Designing an antibody Fv against 6-carboxy-5,6,7,8-tetrahydropterin synthase

Target, 6-carboxy-5,6,7,8-tetrahydropterin synthase: MYAVEVRDHIMIAHSFKGAVFGPAQALHGATFVIDAAIMADTLDANAVVVDIGRAHEVLKGVLEPLNYKNLDTIPELAGKNTTTEFLTRHVYDRLAEAARDGKLGREGRDLKAIRVTISESHLARAWYEAPLWPGA

Starting Fv, numbered sequentially along each chain: VH: EVQLVQSGAEVKKPGESLKISCKGSGYTFTDYEIGWVRQMPGKGLEWMGIIFPDDSMTRYSPSFQGQVTISADKSITTAYLQWSSLKASDTAMYYCARIKLSETSIDLDLWGQGTLVTVSS VL: DIVMTQTPLSSPVTLGQPASISCRSSQSLPPEQAFTGPSWLQQRPGQPPRLLIYETSKRASGVPDRFSGSGAGTDFTLKISRVEAEDVGVYYCMQFHNEAITFGGGTKVEIK

This is the structural model for those sequences.
Amino acid sequence: MYAVEVRDHIMIAHSFKGAVFGPAQALHGATFVIDAAIMADTLDANAVVVDIGRAHEVLKGVLEPLNYKNLDTIPELAGKNTTTEFLTRHVYDRLAEAARDGKLGREGRDLKAIRVTISESHLARAWYEAPLWPGA
Amino acid sequence: EVQLVQSGAEVKKPGESLKISCKGSGYTFTDYEIGWVRQMPGKGLEWMGIIFPDDSMTRYSPSFQGQVTISADKSITTAYLQWSSLKASDTAMYYCARIKLSETSIDLDLWGQGTLVTVSS
Amino acid sequence: DIVMTQTPLSSPVTLGQPASISCRSSQSLPPEQAFTGPSWLQQRPGQPPRLLIYETSKRASGVPDRFSGSGAGTDFTLKISRVEAEDVGVYYCMQFHNEAITFGGGTKVEIK
């Protein structure tokens, strides 16, 4: 399986609910580095999975509503703990929709899967990976 | 010991190229964005652009888009500001600064000492 | 784009007397925006700027308590309760909005 990966970052503020989060229960800023890997079994006629410039534009568009925002105020995120793990799925869902709709510049059916990896620091990362076309 | 150290003063002629540097030390360079700020003689501060050295993503002020190139080499913890063809109006002090997040603000919490660029015929 | 307008342009002050610097932004930032608190920078003669106040009113490390920041909406103020000789310089307000940094035009504080 082939993959091409593009990277971007966002800077956000958020807070978590629950005593387990300790100081993170207060509003705080975080920089998240996002890696999006687009996977396919085949290369296209140009010998690529997708155009990297196009993939990066799509990723930037998915991240733009989050960047420089207080995530606690975004309606679809309000009341949720926007942990690194949670955000991997949030970003995945939007990239997968774009990929299925052909917005990566290749027919969605020609792509197999996406993995989204988010790093909060150089010490730890979380990821979510799923096929674009789950069985049945 | 946390610092940004910039390259030395430059005296140039119009039409010459130039690349000045900003080296970070004492902190994890790839965790922070670096911004470039121009200060023309006797004038205020002007935002030029930012780079995140970890991914090399850049964003420019509209006034500077296409006028300069901002880049970084994270392996030597250094950011750069570059002109392909200097103009006399590029005569200024140039600062790099680290961007740090706080609870409710984004701050330029660490500044380089500045690089004076003089462009004269 | 946001414009930050500072007044006065120059503030000559007698040693030991207060100084007050105003900064007005051209628009108020929406509540969903992170990092809406303005910052203040101090630039002493011949030196790079340094962070003085962040989050509208919090003093940066090593900043004396004679410096205070306040404000809300579009109107922000930096006060020096008792000006000392080392406070001579230019003060800039700064705000982050939509991936851009905007500086005020600066206010020169000097001893008369």
């Amino acid at each position: 399986m082939y993959a091409v990966e593009v990277r971007d970052h966002i800077m956000i503020a958020h807070s978590f609910k629950g005593a387990v989060f300790g100081p993170a229960q207060a509003l705080h800023g975080a920089t998240f580095v996002i890696d999006a890997a687009i996977m396919a079994d085949t290369l296209d006629a140009n010998a690529v999975v997708v155009d990297i410039g196009r993939a990066h534009e799509v990723l930037k568009g998915v991240l733009e509503p989050l960047n420089y925002k207080n995530l606690d105020t975004i309606p679809e995120l309000a009341g949720k703990n926007t942990t690194t793990e949670f955000l991997t799925r949030h970003v995945y869902d939007r990239l997968a929709e774009a990929a299925r709709d052909g917005k990566l510049g290749r027919e969605g059916r020609d792509l197999k899967a996406i993995r989204v990896t988010i790093s909060e620091s150089h010490l730890a990362r979380a990821w979510y990976e799923a096929p674009l076309w789950p069985g049945a | 010991e946390v610092q940004l150290v910039q390259s030395g003063a430059e005296v140039k002629k119009p039409g010459e190229s130039l690349k000045i540097s900003c080296k970070g030390s004492g902190y994890t360079f790839t965790d922070y964005e670096i911004g470039w700020v121009r200060q023309m003689p006797g004038k205020g501060l002007e935002w030029m652009g930012i780079i995140f050295p970890d991914d090399s993503m850049t964003r420019y002020s509209p006034s500077f888009q296409g006028q300069v190139t901002i880049s970084a080499d994270k392996s030597i913890t250094t950011a750069y500001l570059q002109w392909s063809s200097l103009k006399a109006s590029d005569t200024a002090m140039y600062y790099c600064a680290r961007i740090k997040l706080s609870e409710t603000s984004i701050d330029l919490d660490l500044w380089g000492q500045g690089t004076l660029v003089t462009v004269s015929s | 784009d946001i414009v930050m307008t500072q007044t006065p342009l120059s503030s000559p002050v007698t040693l030991g007397q207060p100084a007050s610097i105003s900064c007005r932004s051209s628009q108020s930032l929406p509540p969903e925006q992170a990092f809406t608190g303005p910052s203040w920078l101090q630039q002493r003669p011949g030196q790079p700027p340094r962070l003085l106040i962040y989050e509208t009113s919090k003093r940066a490390s090593g900043v004396p308590d004679r410096f205070s920041g306040s404000g809300a909406g579009t109107d922000f103020t930096l006060k020096i309760s008792r000006v000392e000789a080392e406070d001579v310089g230019v003060y800039y307000c700064m705000q982050f909005h939509n991936e851009a940094i905007t500086f005020g035009g600066g206010t020169k504080v000097e001893i008369k």

All structures and outcomes here are computed predictions about the binding interface, not measurements.

1. Q: VH Phe52 rests against target His9, Thr31 and Val33. Should the F52R mutant bind worse than the starting design?

A: Yes, it is predicted to bind worse. The mutant cannot be placed on the target reliably, so its contacts are unknown. A flexible, charged side chain may be a poor substitute for the flat ring on these target strands.

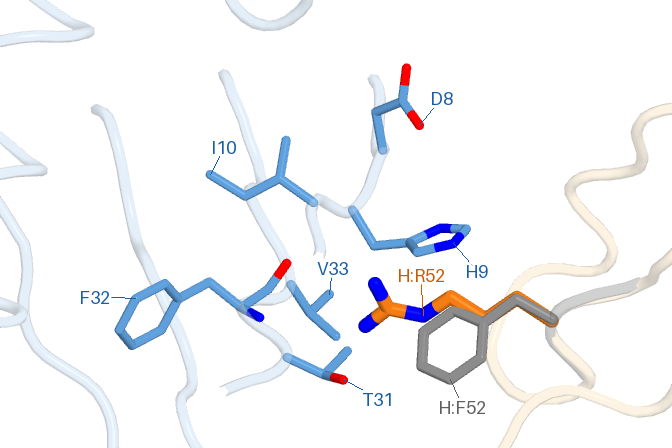
VH F52R laid onto the earlier pose near target His9, Thr31 and Val33, with the old side chain gray, the new one orange and target residues blue. Here and below, any dashes link polar atoms that lie close in one sampled model; the text counts only contacts that most of the models share.

2. Q: VL Phe35, in CDR-L1, lies against target Met11, Ile12, Ala13 and Tyr68. After F35T, how well does the Fv bind?

A: Less well than before, by prediction. Thr35 holds no stable contact. VH Leu101 picks up target Ile12 and Ala13, while VH Asp55 loses its hydrogen bond to target His9. Threonine is probably too small to fill the ring's place.

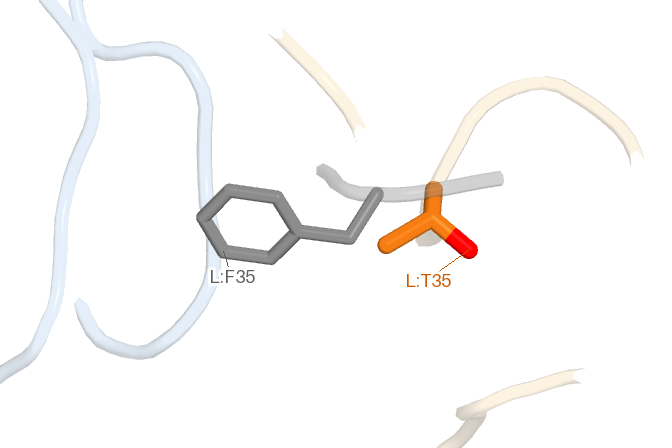
VL F35T, with the old binder laid onto the new pose and no target residues drawn.

3. Q: VH Ile99, in CDR-H3, only grazes target Met11. What would you expect I99V to do to binding strength, if anything?

A: Probably nothing, as the two are predicted to bind about equally. Valine makes no consistent contact, suggesting that the original touch matters little. Ile99 stays.

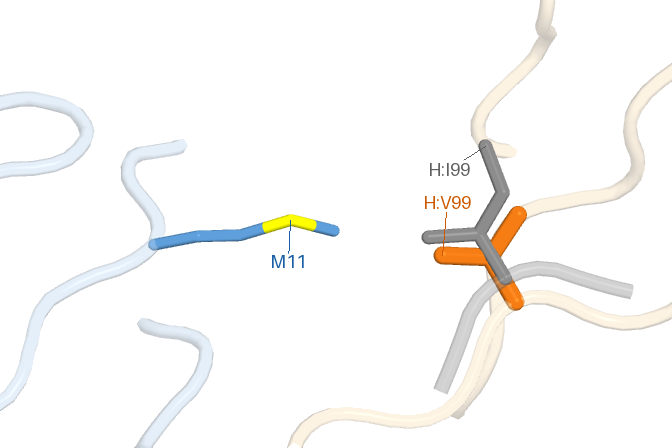
VH I99V beside target Met11.

4. Q: VH Glu103, in CDR-H3, leans on Leu27 in a target loop. True or false: E103A would boost affinity.

A: True, predicted affinity rises sharply, making this the best design so far. Ala103 keeps the contact with target Leu27. A methyl group likely suits that nonpolar neighbor and avoids the cost of drawing a charge out of water.

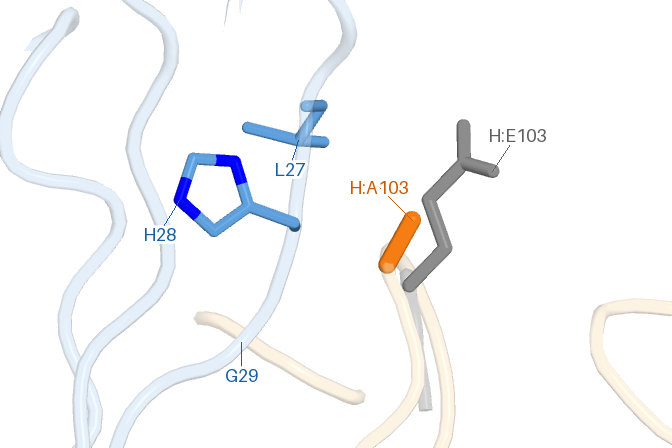
VH E103A beside target Leu27, His28 and Gly29.

5. Q: VH Ala103 now sits against target Leu27. Should the A103S mutant bind worse than the best design so far?

A: Yes, its computed binding is weaker. Serine still meets Leu27 and is close to alanine in size, so its polar hydroxyl is the likely drawback.

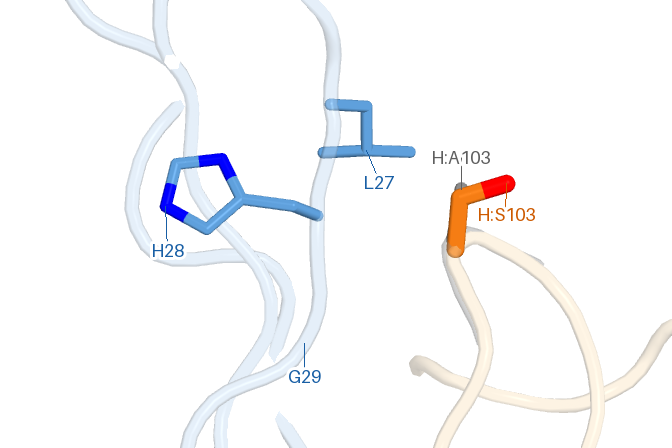
VH A103S beside target Leu27, His28 and Gly29.

6. Q: VH Asp54, in CDR-H2, forms a salt bridge with target Arg7. How well does the Fv bind after D54Q?

A: It is expected to bind about as well as before. Gln54 just brushes target Arg7 and Val33, while VH Asp31 gains a hydrogen bond to target His122, perhaps offsetting the lost bridge. Asp54 stays.

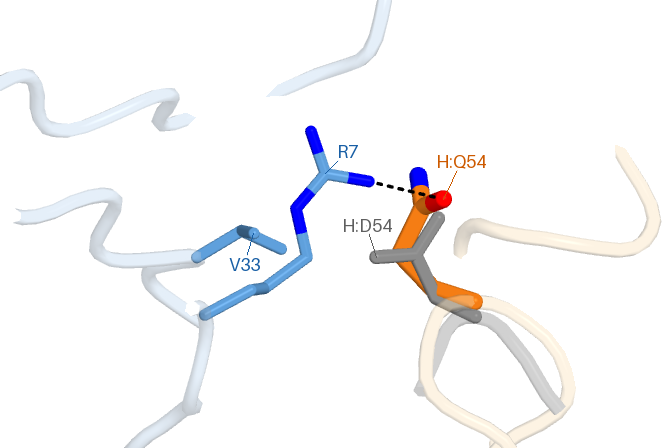
VH D54Q beside target Arg7 and Val33.

7. Q: What would you expect VH A103K, which replaces the alanine touching target Leu27, to do to binding?

A: Weaken it greatly, according to the prediction. Lys103 makes only glancing contact with target Ala13 and Leu27. Like glutamate, lysine is long and charged, and this spot seems to disfavor such residues of either sign.

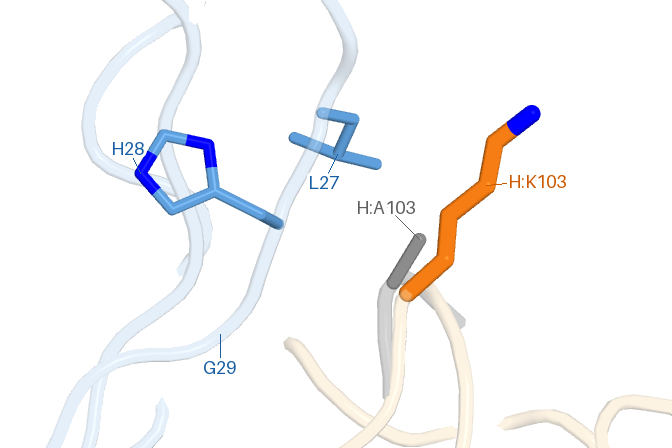
VH A103K beside target Leu27, His28 and Gly29.

8. Q: VH Glu33, in CDR-H1, contacts target Met11. True or false: E33W would raise affinity.

A: True, modelled affinity goes up, and E33W joins E103A in the best design so far. Trp33 covers target His9, Met11 and Thr31 and hydrogen-bonds to Thr31. Elsewhere, VH Asp55 takes over from VH Asp54 in bridging to target Arg7, VH Arg59 pairs with target Asp8, and two close approaches between like charges disappear. Both the broad indole ring and the improved charge pairing may contribute.

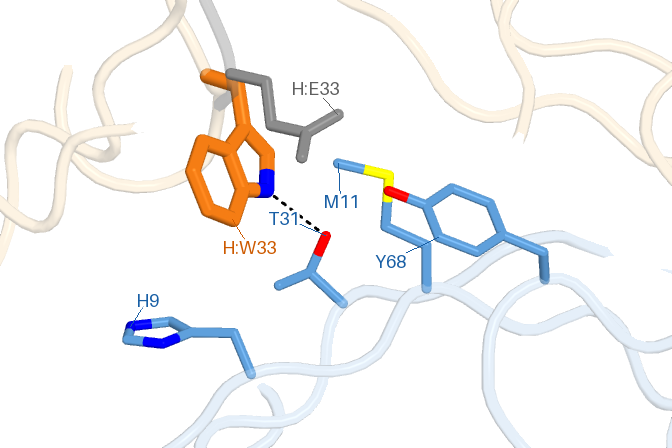
VH E33W beside target His9, Met11, Thr31 and Tyr68.

9. Q: VL Asn98, in CDR-L3, lightly touches target Tyr68. Should the N98D mutant bind worse than the best design so far?

A: No, predicted binding is about the same. Asp98 touches Tyr68 just as lightly, so the added charge is probably too peripheral to matter. Asn98 stays.

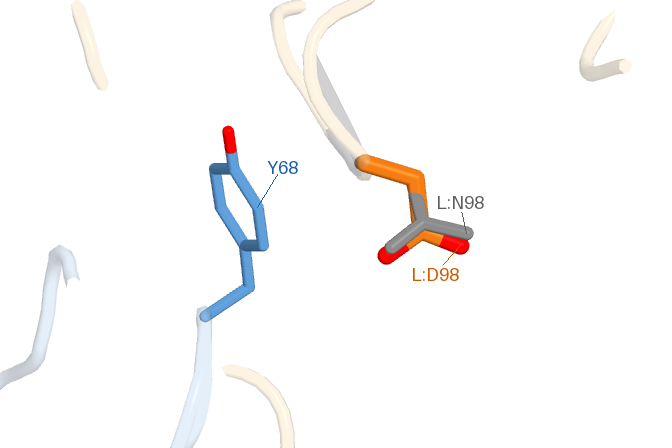
VL N98D beside target Tyr68.

10. Q: VL Phe35 now nestles against target Met11, Ile12, Ala13, Tyr68 and Lys69, with a backbone hydrogen bond to Tyr68. After F35D, how well does the Fv bind?

A: Far less well, by prediction. Asp35 merely skims target Tyr68, and VH Trp33 loses its hydrogen bond to target Thr31. As with threonine, a small polar residue apparently cannot cover this largely nonpolar patch, and the charge may add a penalty.

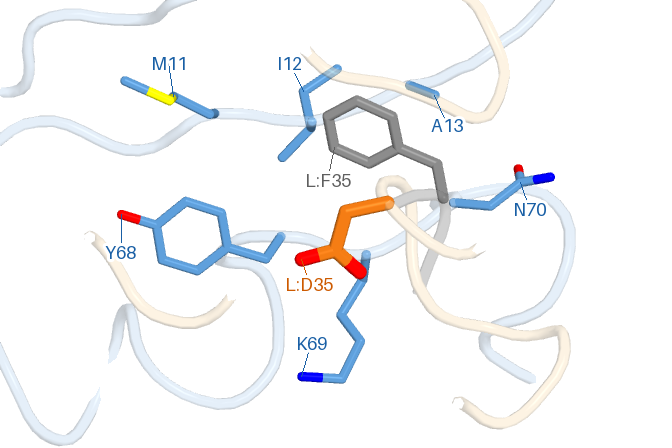
VL F35D beside target Met11, Ile12, Ala13, Tyr68 and Lys69.

11. Q: VL Ala34, in CDR-L1, is in faint contact with target Tyr68, Lys69 and Asn70. What, if anything, should A34K do to binding strength?

A: It is predicted to weaken binding greatly. Lys34 lies against target Asn70, and the contacts alone do not explain the drop. Crowding, or repulsion from target Lys69, is a possibility.

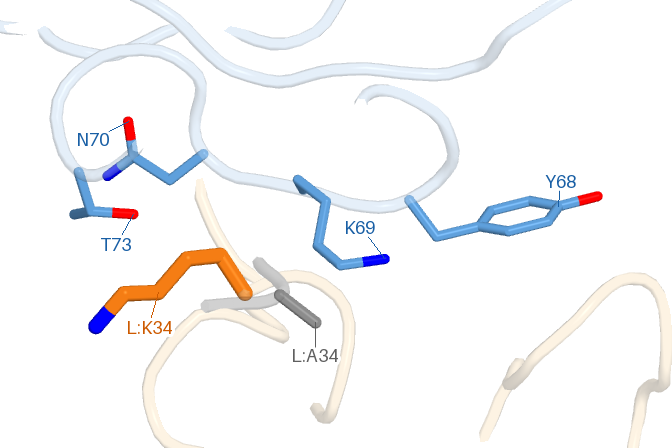
VL A34K beside target Tyr68, Lys69, Asn70 and Thr73.

12. Q: VL Gln33 rests on target Lys69, shares a backbone hydrogen bond with target Asn70 and hydrogen-bonds to the backbone of target Thr73. True or false: Q33F would boost affinity.

A: False; computed affinity stays about level. Phe33 keeps the Lys69 contact but neither bond. New hydrogen bonds from VH Arg59 to target Tyr68 and the backbone of target His9 may compensate. Gln33 stays.

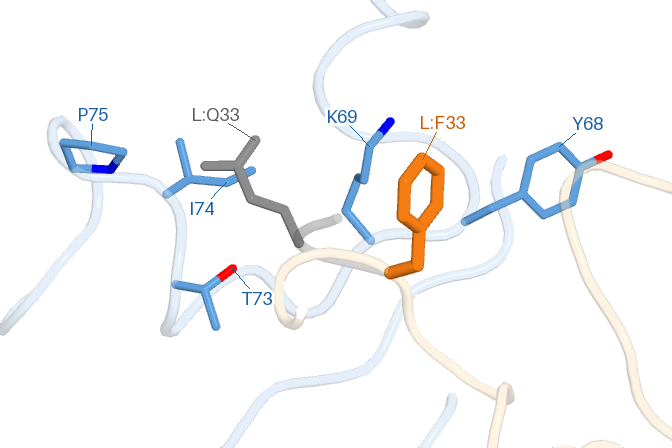
VL Q33F beside target Tyr68, Lys69 and Thr73.

13. Q: VH Ala103 still meets target Leu27. Should the A103W mutant bind worse than the best design so far?

A: Yes, it is predicted to bind far worse. Trp103 reaches target Leu27 and His28, and VH Arg59 gains hydrogen bonds to target His9 and Tyr68, but VL Phe35 loses touch with target Ala13. The bulky ring may disturb the wider fit despite adding contacts.

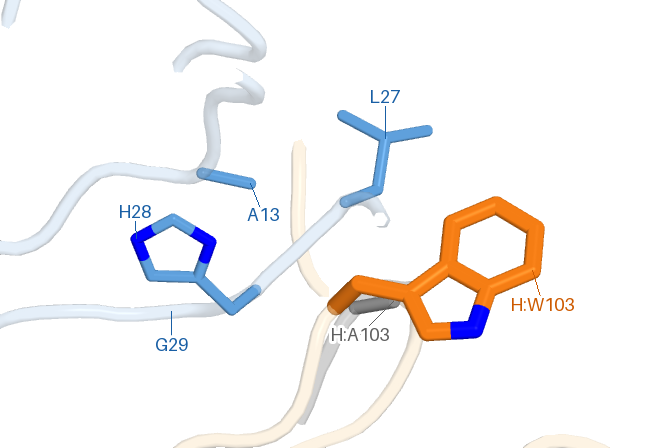
VH A103W beside target Ala13, Leu27, His28 and Gly29.

14. Q: VL Gln33 engages target Lys69, Asn70 and Thr73. How well does the Fv bind after Q33N?

A: About as well as before, as modelled. Asn33 keeps the contact with Lys69 and the backbone bond with Asn70, and it also hydrogen-bonds to Thr73. The shorter amide seems to do much the same job, and the change is not kept.

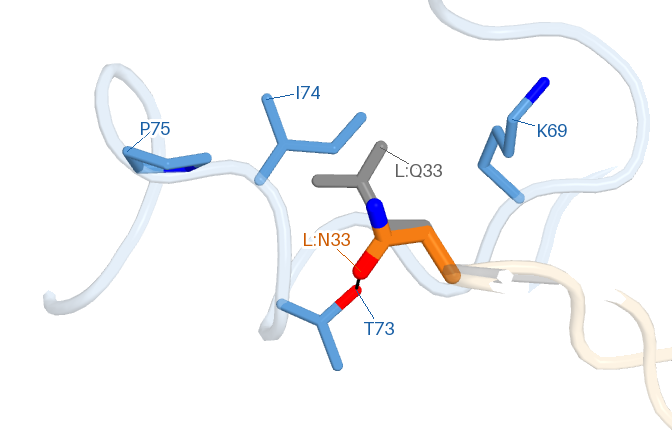
VL Q33N beside target Lys69, Thr73, Ile74 and Pro75.

The best design overall carries VH E33W and VH E103A. It is predicted to bind far better than the start, with a confidently modelled interface.

Final Fv: VH: EVQLVQSGAEVKKPGESLKISCKGSGYTFTDYWIGWVRQMPGKGLEWMGIIFPDDSMTRYSPSFQGQVTISADKSITTAYLQWSSLKASDTAMYYCARIKLSATSIDLDLWGQGTLVTVSS VL: DIVMTQTPLSSPVTLGQPASISCRSSQSLPPEQAFTGPSWLQQRPGQPPRLLIYETSKRASGVPDRFSGSGAGTDFTLKISRVEAEDVGVYYCMQFHNEAITFGGGTKVEIK

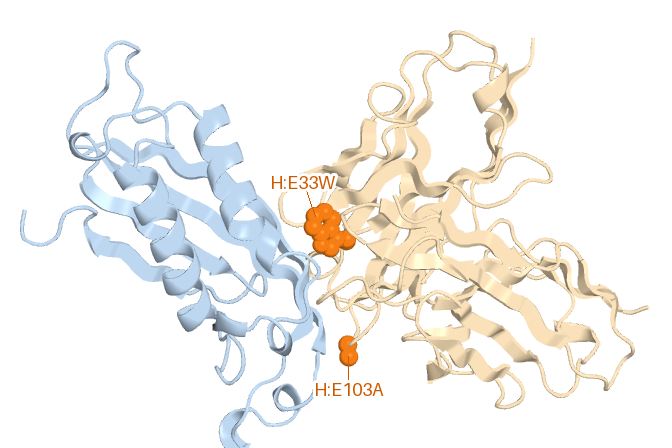
The final complex, with the target pale blue, the binder pale orange and the changed side chains, VH Trp33 and Ala103, as orange spheres.

The predictions favor aromatic side chains over the target's strands: VH Trp33 and VH Phe52 around target His9 and Thr31, and VL Phe35 across target Met11, Ile12, Ala13 and the loop residue Tyr68. Beside target Leu27 they favor a small nonpolar residue, with alanine the best tried at VH 103. Salt bridges from VH Asp55 and Arg59 to target Arg7 and Asp8 accompany this packing, though neither is tested alone.

The changes tried at VH 54, VH 99, VL 33 and VL 98 make little predicted difference. The predictions disfavor polar or charged replacements for VH Phe52 and VL Phe35, lysine at VL 34, and charge, polarity or bulk at VH 103.